Substitutions in a helical minibinder against a phage protein

The target is a phage protein, or possibly one domain of it, with this sequence: MSEYIDLLISGNDLVLDPARQPLLVSDRASIAQDIAHMIRESGLLVTLVAERDRMRQRDCIQQMELLVEADERLVPGTAEINQVSPGQYLVTATTVKFGRVEVNL

The starting design is a 72-residue minibinder: SEYRLHRLLREHFKVIRRGQHDPDYHPATALLRFIITDLRRLKVEFGKLGKTDEVEVIEQLVRQAKQLIKNN

A model of the two together, with the target as the first chain:
Amino acid sequence: MSEYIDLLISGNDLVLDPARQPLLVSDRASIAQDIAHMIRESGLLVTLVAERDRMRQRDCIQQMELLVEADERLVPGTAEINQVSPGQYLVTATTVKFGRVEVNL
Amino acid sequence: SEYRLHRLLREHFKVIRRGQHDPDYHPATALLRFIITDLRRLKVEFGKLGKTDEVEVIEQLVRQAKQLIKNN
């Protein structure tokens, strides 16, 4: 039984099914969406992508990890942000109740 | 940013949906009235952006929140 039912937002738009009802996500997917939106709303990703100094990049990543780990639904110390390719980052964390999440930024 | 508008919409959706489905969760009338007021503000903002699907979902949510108040 899903405890957390959420609206799916994709590309800054609500997504509808063929019957014009909003698509829903639950549990782990809802938490993943919260993480992505929180990071994007913070502006830290834009700062990180634009930064050329390695020390400032690392500081930005640490700030993003602290932001993510403030979420009580995550196991403390499990948030990691890794560069997948130039300008592309992946967040991984373990949720208390629903297992591991991966979020493409 | 527009992310904020969708985040607020999602937060209100979660409260209303849980109020409808979780027998142990009874959002207070005062909270539901605040949510209705904020949803109406969000409806205006999404309307300015031409996001008609969001406007329709908001209209449904306002009706659902009013029903939850009536059930309290």

The site combines acidic and nonpolar surfaces. Target loops supply acidic D6 and D13, polar N12, basic R20, and nonpolar I5, L7, I9, P22 and L24. A target strand adds L14 and L16, and a helix presents Q33, D34, H37, R40 and E41. The binder meets the site with helix 1, helix 3 and the loop leading into helix 3. All structures and binding outcomes here come from computed models of the complex, not from measurements. Each design is made from, and compared with, the baseline, meaning the best design so far.

The first design carries R10Y. In helix 1 of the binder, R10 forms salt bridges with target D6 and D34 and touches target I9 and Q33. In the prediction, R10Y appears to impair binding. The model cannot place the variant reliably, so its contacts are unknown, but a neutral tyrosine is probably a poor partner for the aspartates. The starting design remains the baseline.

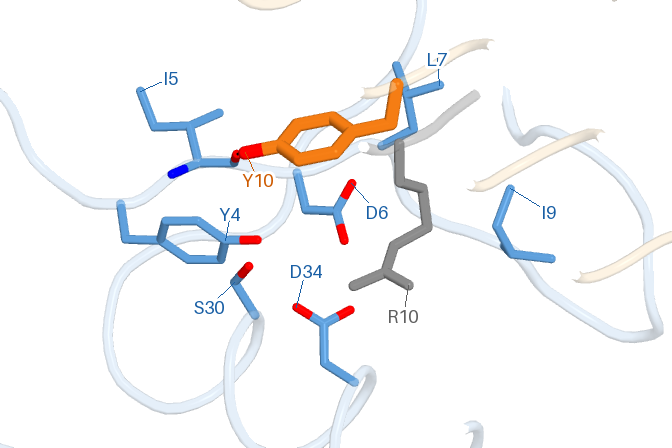
R10Y is shown near target D6, I9 and D34, with the old side chain in gray, the new one in orange and target residues in blue. Here and below, any dashes link polar atoms that lie close in one sampled model; the description keeps to bonds found in a majority of the models.

The next design is R7K+K14L+V57A. Binder R7 pairs with target E41, binder K14 pairs with target D6 and D34 while lying near the target's like-charged R73, and binder V57 rests against target L14 and P22. The combination is predicted to be unfavorable for binding and is dropped. No dependable arrangement emerges. Lost charge pairing and reduced nonpolar bulk are both plausible causes, and they cannot be separated here.

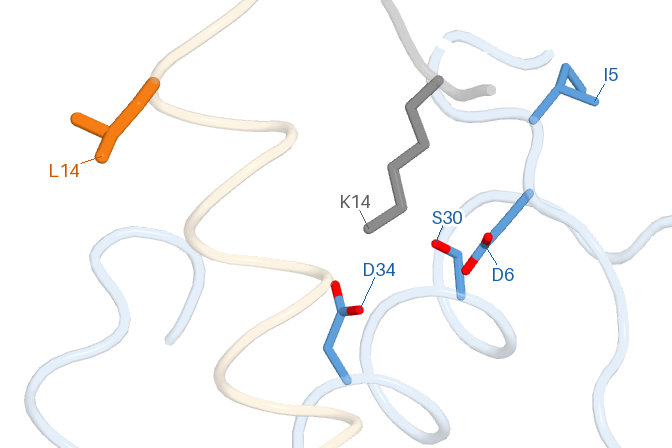
K14L is shown near target D6 and D34, with the variant laid onto the baseline pose.

K51H alters the binder loop, where K51 makes a salt bridge with target D13 and a hydrogen bond to the backbone of target N12. In the model, this mutant looks like a step backward, and K51 stays. Its position on the target is uncertain. Histidine is shorter than lysine and mostly uncharged, so it may lack both the reach and the charge for these partners.

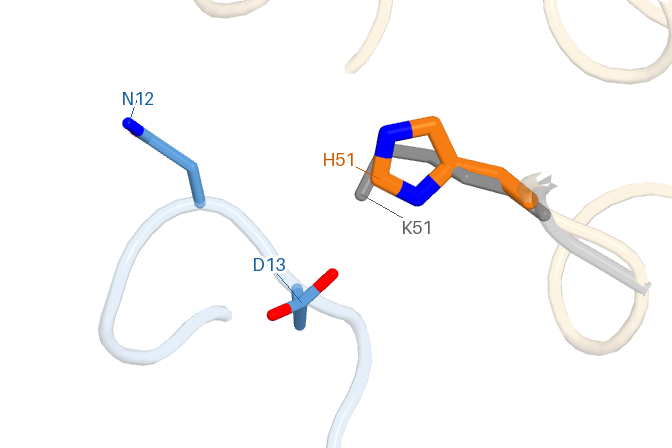
K51H is shown with target N12 and D13.

R7H+F13M+E56Y changes both contacting helices. Binder R7 and E56 form salt bridges with target E41 and R20, respectively, and binder F13 lies against target I5, D6, L7 and L24. With these substitutions, the binder is predicted to end up binding worse, so none is kept. The complex is too uncertain to read. Removing charged partners could matter, as could trading a flat ring for a flexible chain.

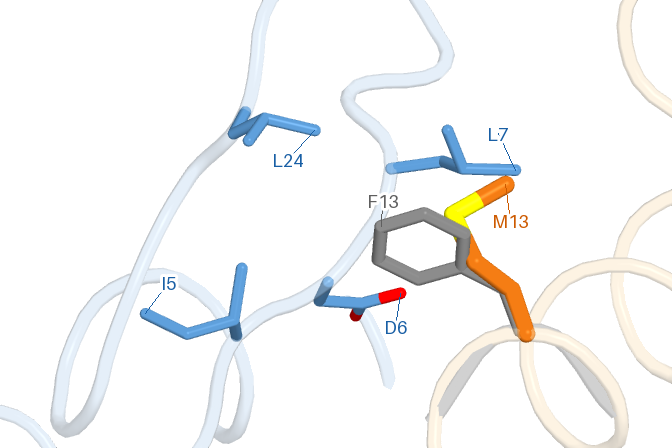
F13M is shown on the baseline pose with target I5, D6, L7 and L24.

K14H changes only the binder lysine that pairs with target D6 and D34. When introduced into this binder, it impairs predicted binding, and the baseline stands. The histidine's contacts cannot be assigned. The likely inference is that lysine's attraction to the aspartates outweighs any repulsion from target R73.

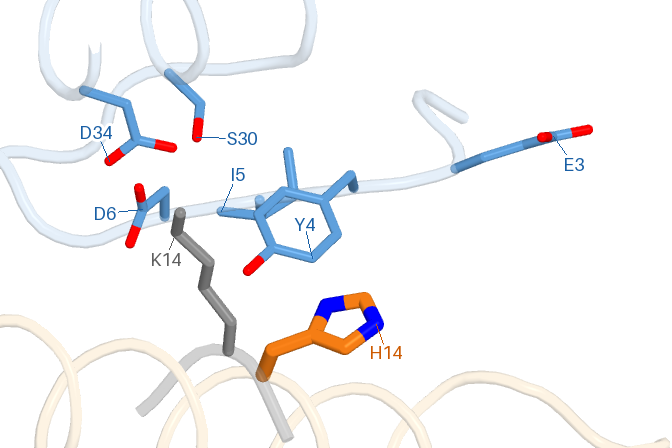
K14H is shown near target I5, D6 and D34.

E11Y+K14N+E56A removes several binder charges. E11 sits near the similarly charged target D34, K14 pairs with target D6 and D34, and E56 pairs with target R20. The set appears to impair modelled binding and is set aside. It yields no trustworthy geometry. Any relief of repulsion at binder position 11 may be outweighed by the loss of the salt bridges.

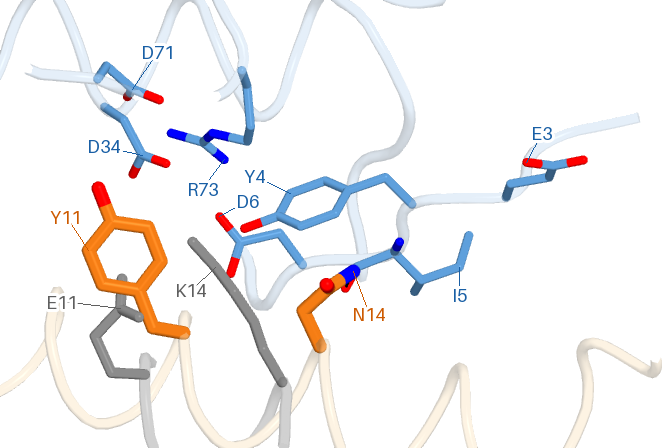
K14N and E11Y are shown with target D6, D34 and R73.

L9Y+E54L+E56W starts from binder L9, which touches target L7, and binder E56, the partner of target R20. Binder E54 touches target L14 and hydrogen-bonds to its backbone, but lies close to acidic target D13. The combination is computed to be unfavorable, leaving the baseline unchanged. The model does not settle on a placement. The added nonpolar surface may fail to repay the lost polar interactions, or the rings may crowd the interface.

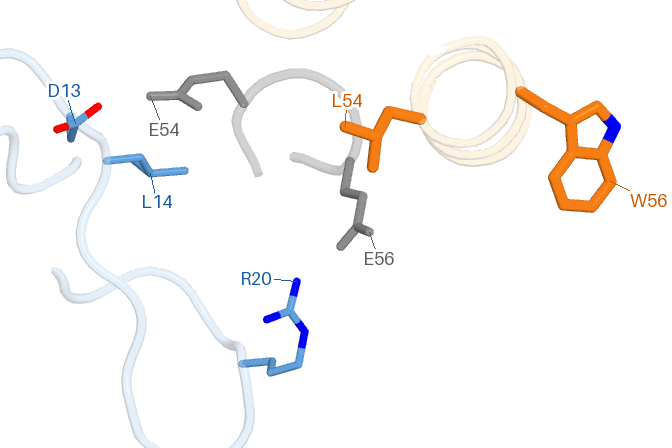
E54L and E56W are overlaid on the baseline pose with target D13, L14 and R20.

E2I+D53N+Q67E spans the length of the binder. Its E2 hydrogen-bonds to target N12, its D53 touches target L16 and pairs with target R20, and its Q67 has no consistent target contact. In the prediction, this mutant looks like an improvement, and all three substitutions enter the baseline. Binder I2 rests against target N12. Binder N53 still touches target L16 and hydrogen-bonds to target R20 and the backbone of target L14, while binder E67 makes no lasting contact. Elsewhere, binder R10 trades contact with target Q33 for target L7, and binder E11 is no longer close to target D34. Asparagine can donate a hydrogen bond where aspartate cannot, which may suit the target strand, but no single substitution can be credited.

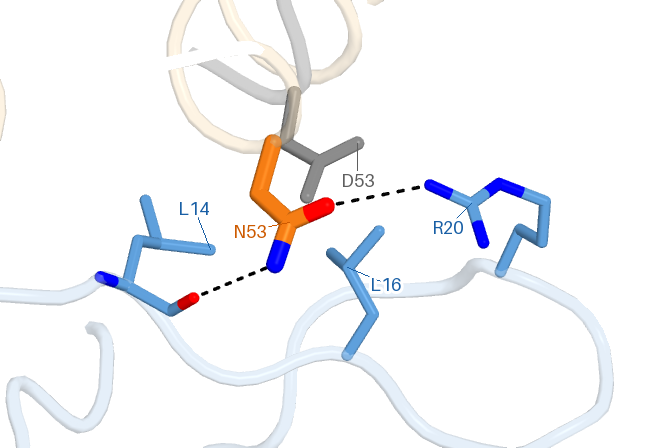
D53N is shown with target L14, L16 and R20.

F13N replaces the binder ring that covers target I5, D6, L7 and L24. The binder is predicted to end up binding far worse, so F13 stays. There is no reliable picture of the new contacts. A small polar amide probably cannot cover this largely nonpolar patch as phenylalanine does.

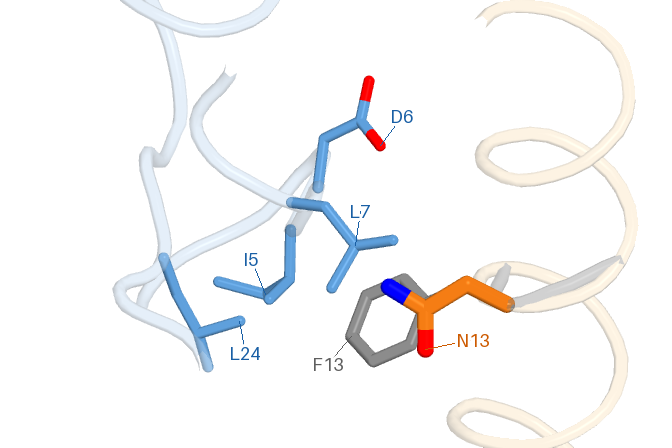
F13N is laid onto the baseline pose beside target I5, D6, L7 and L24.

In Y3N+K14R+K51A, the original binder Y3 touches target R40 and E41, K14 pairs with target D6 and D34, and K51 engages target N12 and D13. Introduced together, these substitutions greatly impair predicted binding and are not carried forward. The bound arrangement is unresolved. Arginine preserves the charge at position 14, whereas the other changes remove a ring and a salt bridge. Those losses are plausible causes, though arginine's different shape could also contribute.

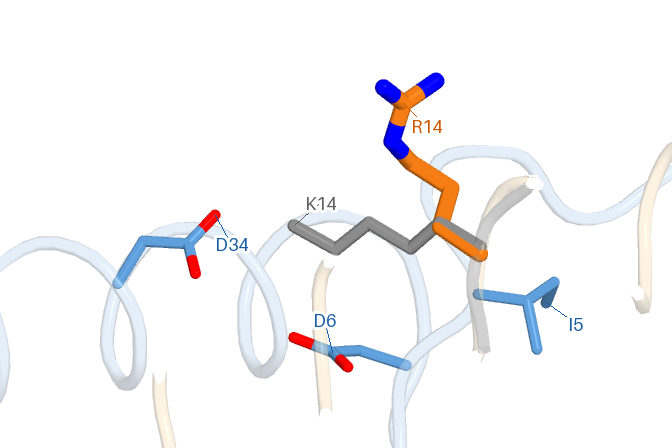
K14R is shown on the baseline pose with target I5, D6 and D34.

L31D falls in binder helix 2, where the leucine has no consistent contact with the target. It appears to improve predicted binding greatly and joins the baseline. D31 makes no lasting target contact either. Elsewhere, binder Y3 gains contact with target N12, and binder K14 loses its salt bridge to target D34. These shifts do not explain so large a gain. An indirect effect on how the helices sit is possible.

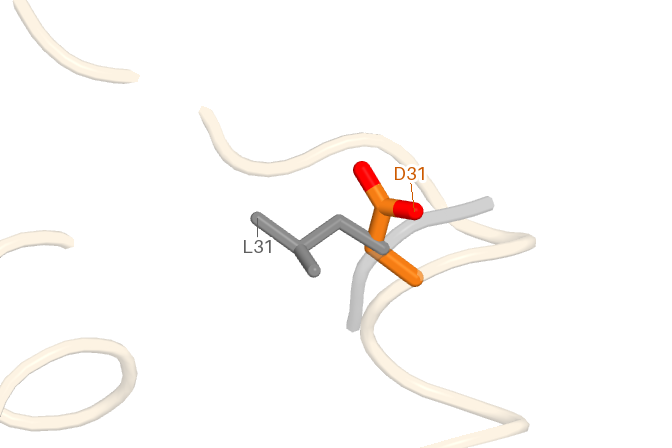
L31D is shown with no target residue close enough to be drawn.

R4N+R10Q+Q60F comes next. Binder R4 touches target E41, and binder Q60 hydrogen-bonds to the backbone of target R20. Binder R10 pairs with target D6 and D34 while lying against target L7 and I9. The combination is predicted to be strongly unfavorable and is dropped. Its contacts cannot be read with confidence. Losing the charge at position 10 would fit the R10Y result, but the other substitutions may share responsibility.

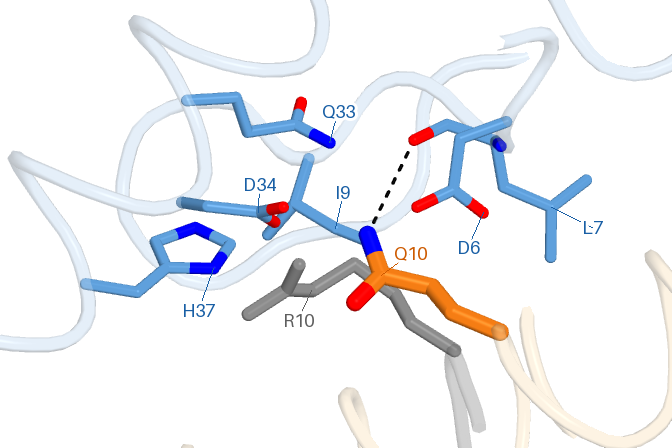
R10Q is shown with target D6, L7, I9 and D34.

I2L exchanges the binder isoleucine that touches target N12 for its isomer. In the model, the mutant looks like a large step backward, and I2 stays. Binder L2 still touches target N12, but binder Y3 loses contact with target N12 and H37, even as binder K14 regains its salt bridge to target D34. Isoleucine branches closer to the backbone, and that shape may help position the neighboring tyrosine.

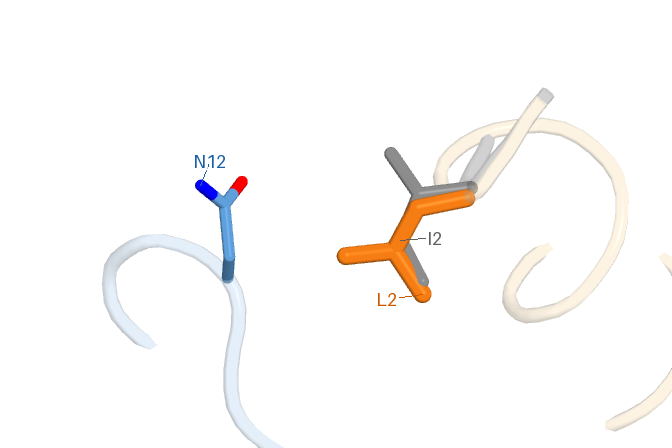
I2L is shown with target N12.

K51M puts an uncharged chain of similar length in place of the binder lysine that engages target D13 and the backbone of target N12. The binder is expected to end up binding much worse, so the lysine is retained. M51 touches target D13 without the salt bridge or the backbone hydrogen bond, and binder I2 and Y3 both lose contact with target N12. Together with K51H, this suggests that the charged tip matters and that length alone is insufficient.

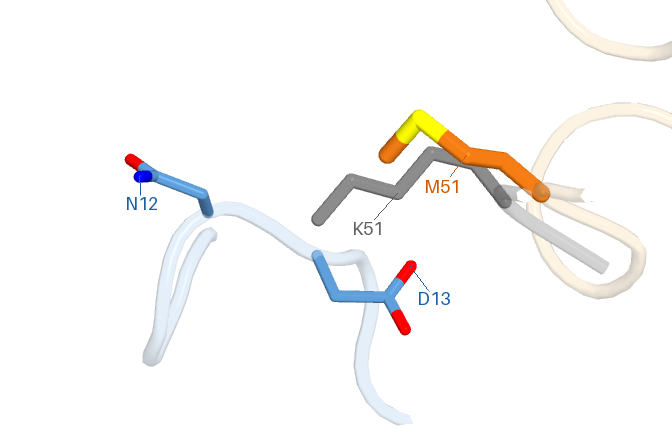
K51M is shown with target N12 and D13.

L9M changes the helix 1 leucine that sits against target L7. When introduced into this binder, it sharply impairs computed binding and is not kept. M9 still touches target L7, but binder Y3 loses target H37 and binder R10 loses target I9. Branched leucine may seat the helix better than flexible methionine, although these modest contact changes only partly account for the size of the drop.

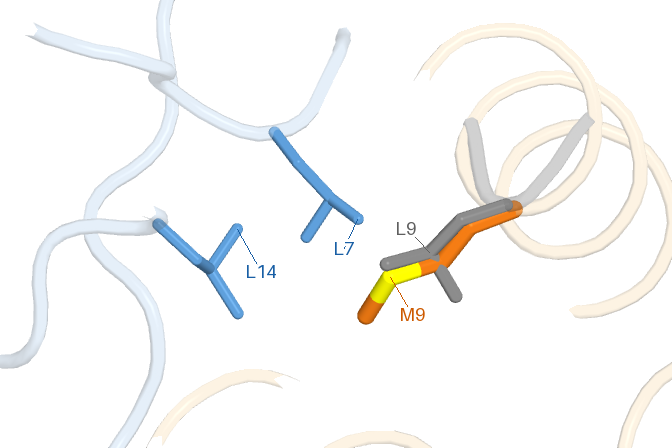
L9M is shown with target L7 and L14.

E56Q neutralizes the binder glutamate that pairs with target R20 while preserving its size. It appears to impair predicted binding severely, and E56 stays. Q56 touches target R20 and hydrogen-bonds to its backbone, but the salt bridge is gone, as is the hydrogen bond from binder N53 to that arginine. The negative charge probably helps hold target R20 where N53 can also reach it.

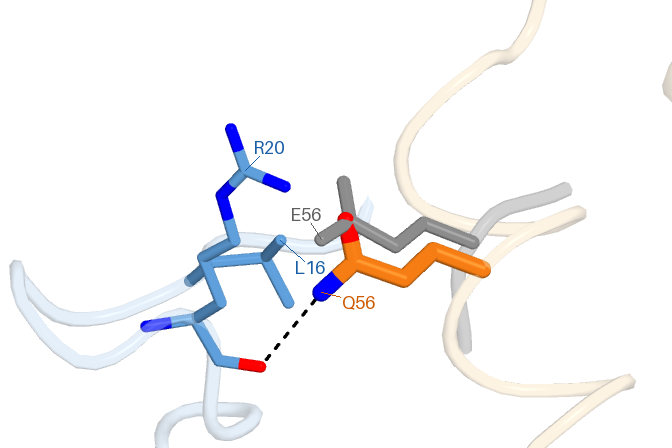
E56Q is shown with target L16 and R20.

R4K changes the binder arginine that lies against target E41. It is predicted to be about neutral for binding, and the baseline keeps R4. K4 touches the same glutamate. Neither residue forms a salt bridge there, so either long, basic side chain seems able to supply the contact.

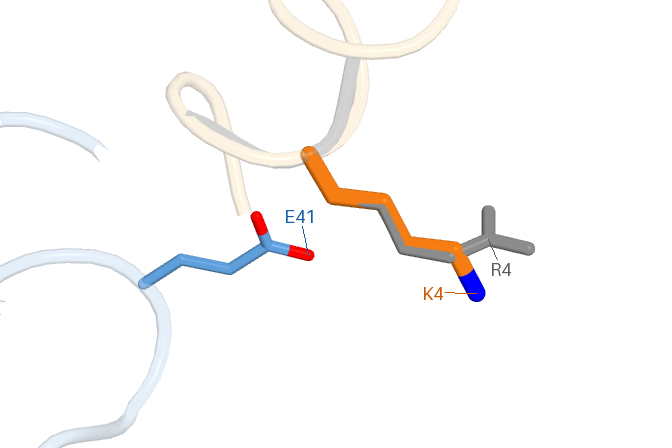
R4K is shown with target E41.

The best design overall is E2I+L31D+D53N+Q67E. It is predicted to bind far better than the start, and its interface is modelled with confidence. Its sequence is: SIYRLHRLLREHFKVIRRGQHDPDYHPATADLRFIITDLRRLKVEFGKLGKTNEVEVIEQLVRQAKELIKNN

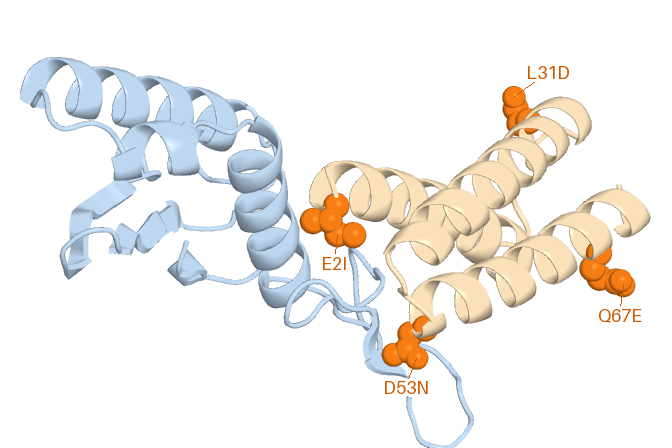
The whole final complex shows the target in pale blue and the binder in pale orange, with the E2I, L31D, D53N and Q67E side chains as orange spheres.

The predictions favor a binder that matches this target's charges locally and covers its nonpolar patches with the appropriate shapes. On binder helix 1, they favor arginine at 10 for target D6 and D34, lysine at 14 for target D6, phenylalanine at 13 over target L7 and L24, and leucine at 9 against target L7. Around target N12, they prefer isoleucine to leucine at binder position 2, and lysine at 51, which also pairs with target D13. On helix 3, they favor glutamate at 56 for target R20. Away from the interface, they strongly prefer aspartate to leucine at 31, for reasons the contacts leave open.

Binder Y3, R7, N53, E54, V57 and Q60 also line the modelled interface, but they were changed only in combinations, so their individual requirements are less certain. Position 4 accepts arginine or lysine. The predictions argue against removing the charge at binder positions 10, 14, 51 or 56, and against a small polar residue at 13. They also caution against assuming that similar side chains are interchangeable, since I2L, L9M and E56Q each carry a large predicted cost.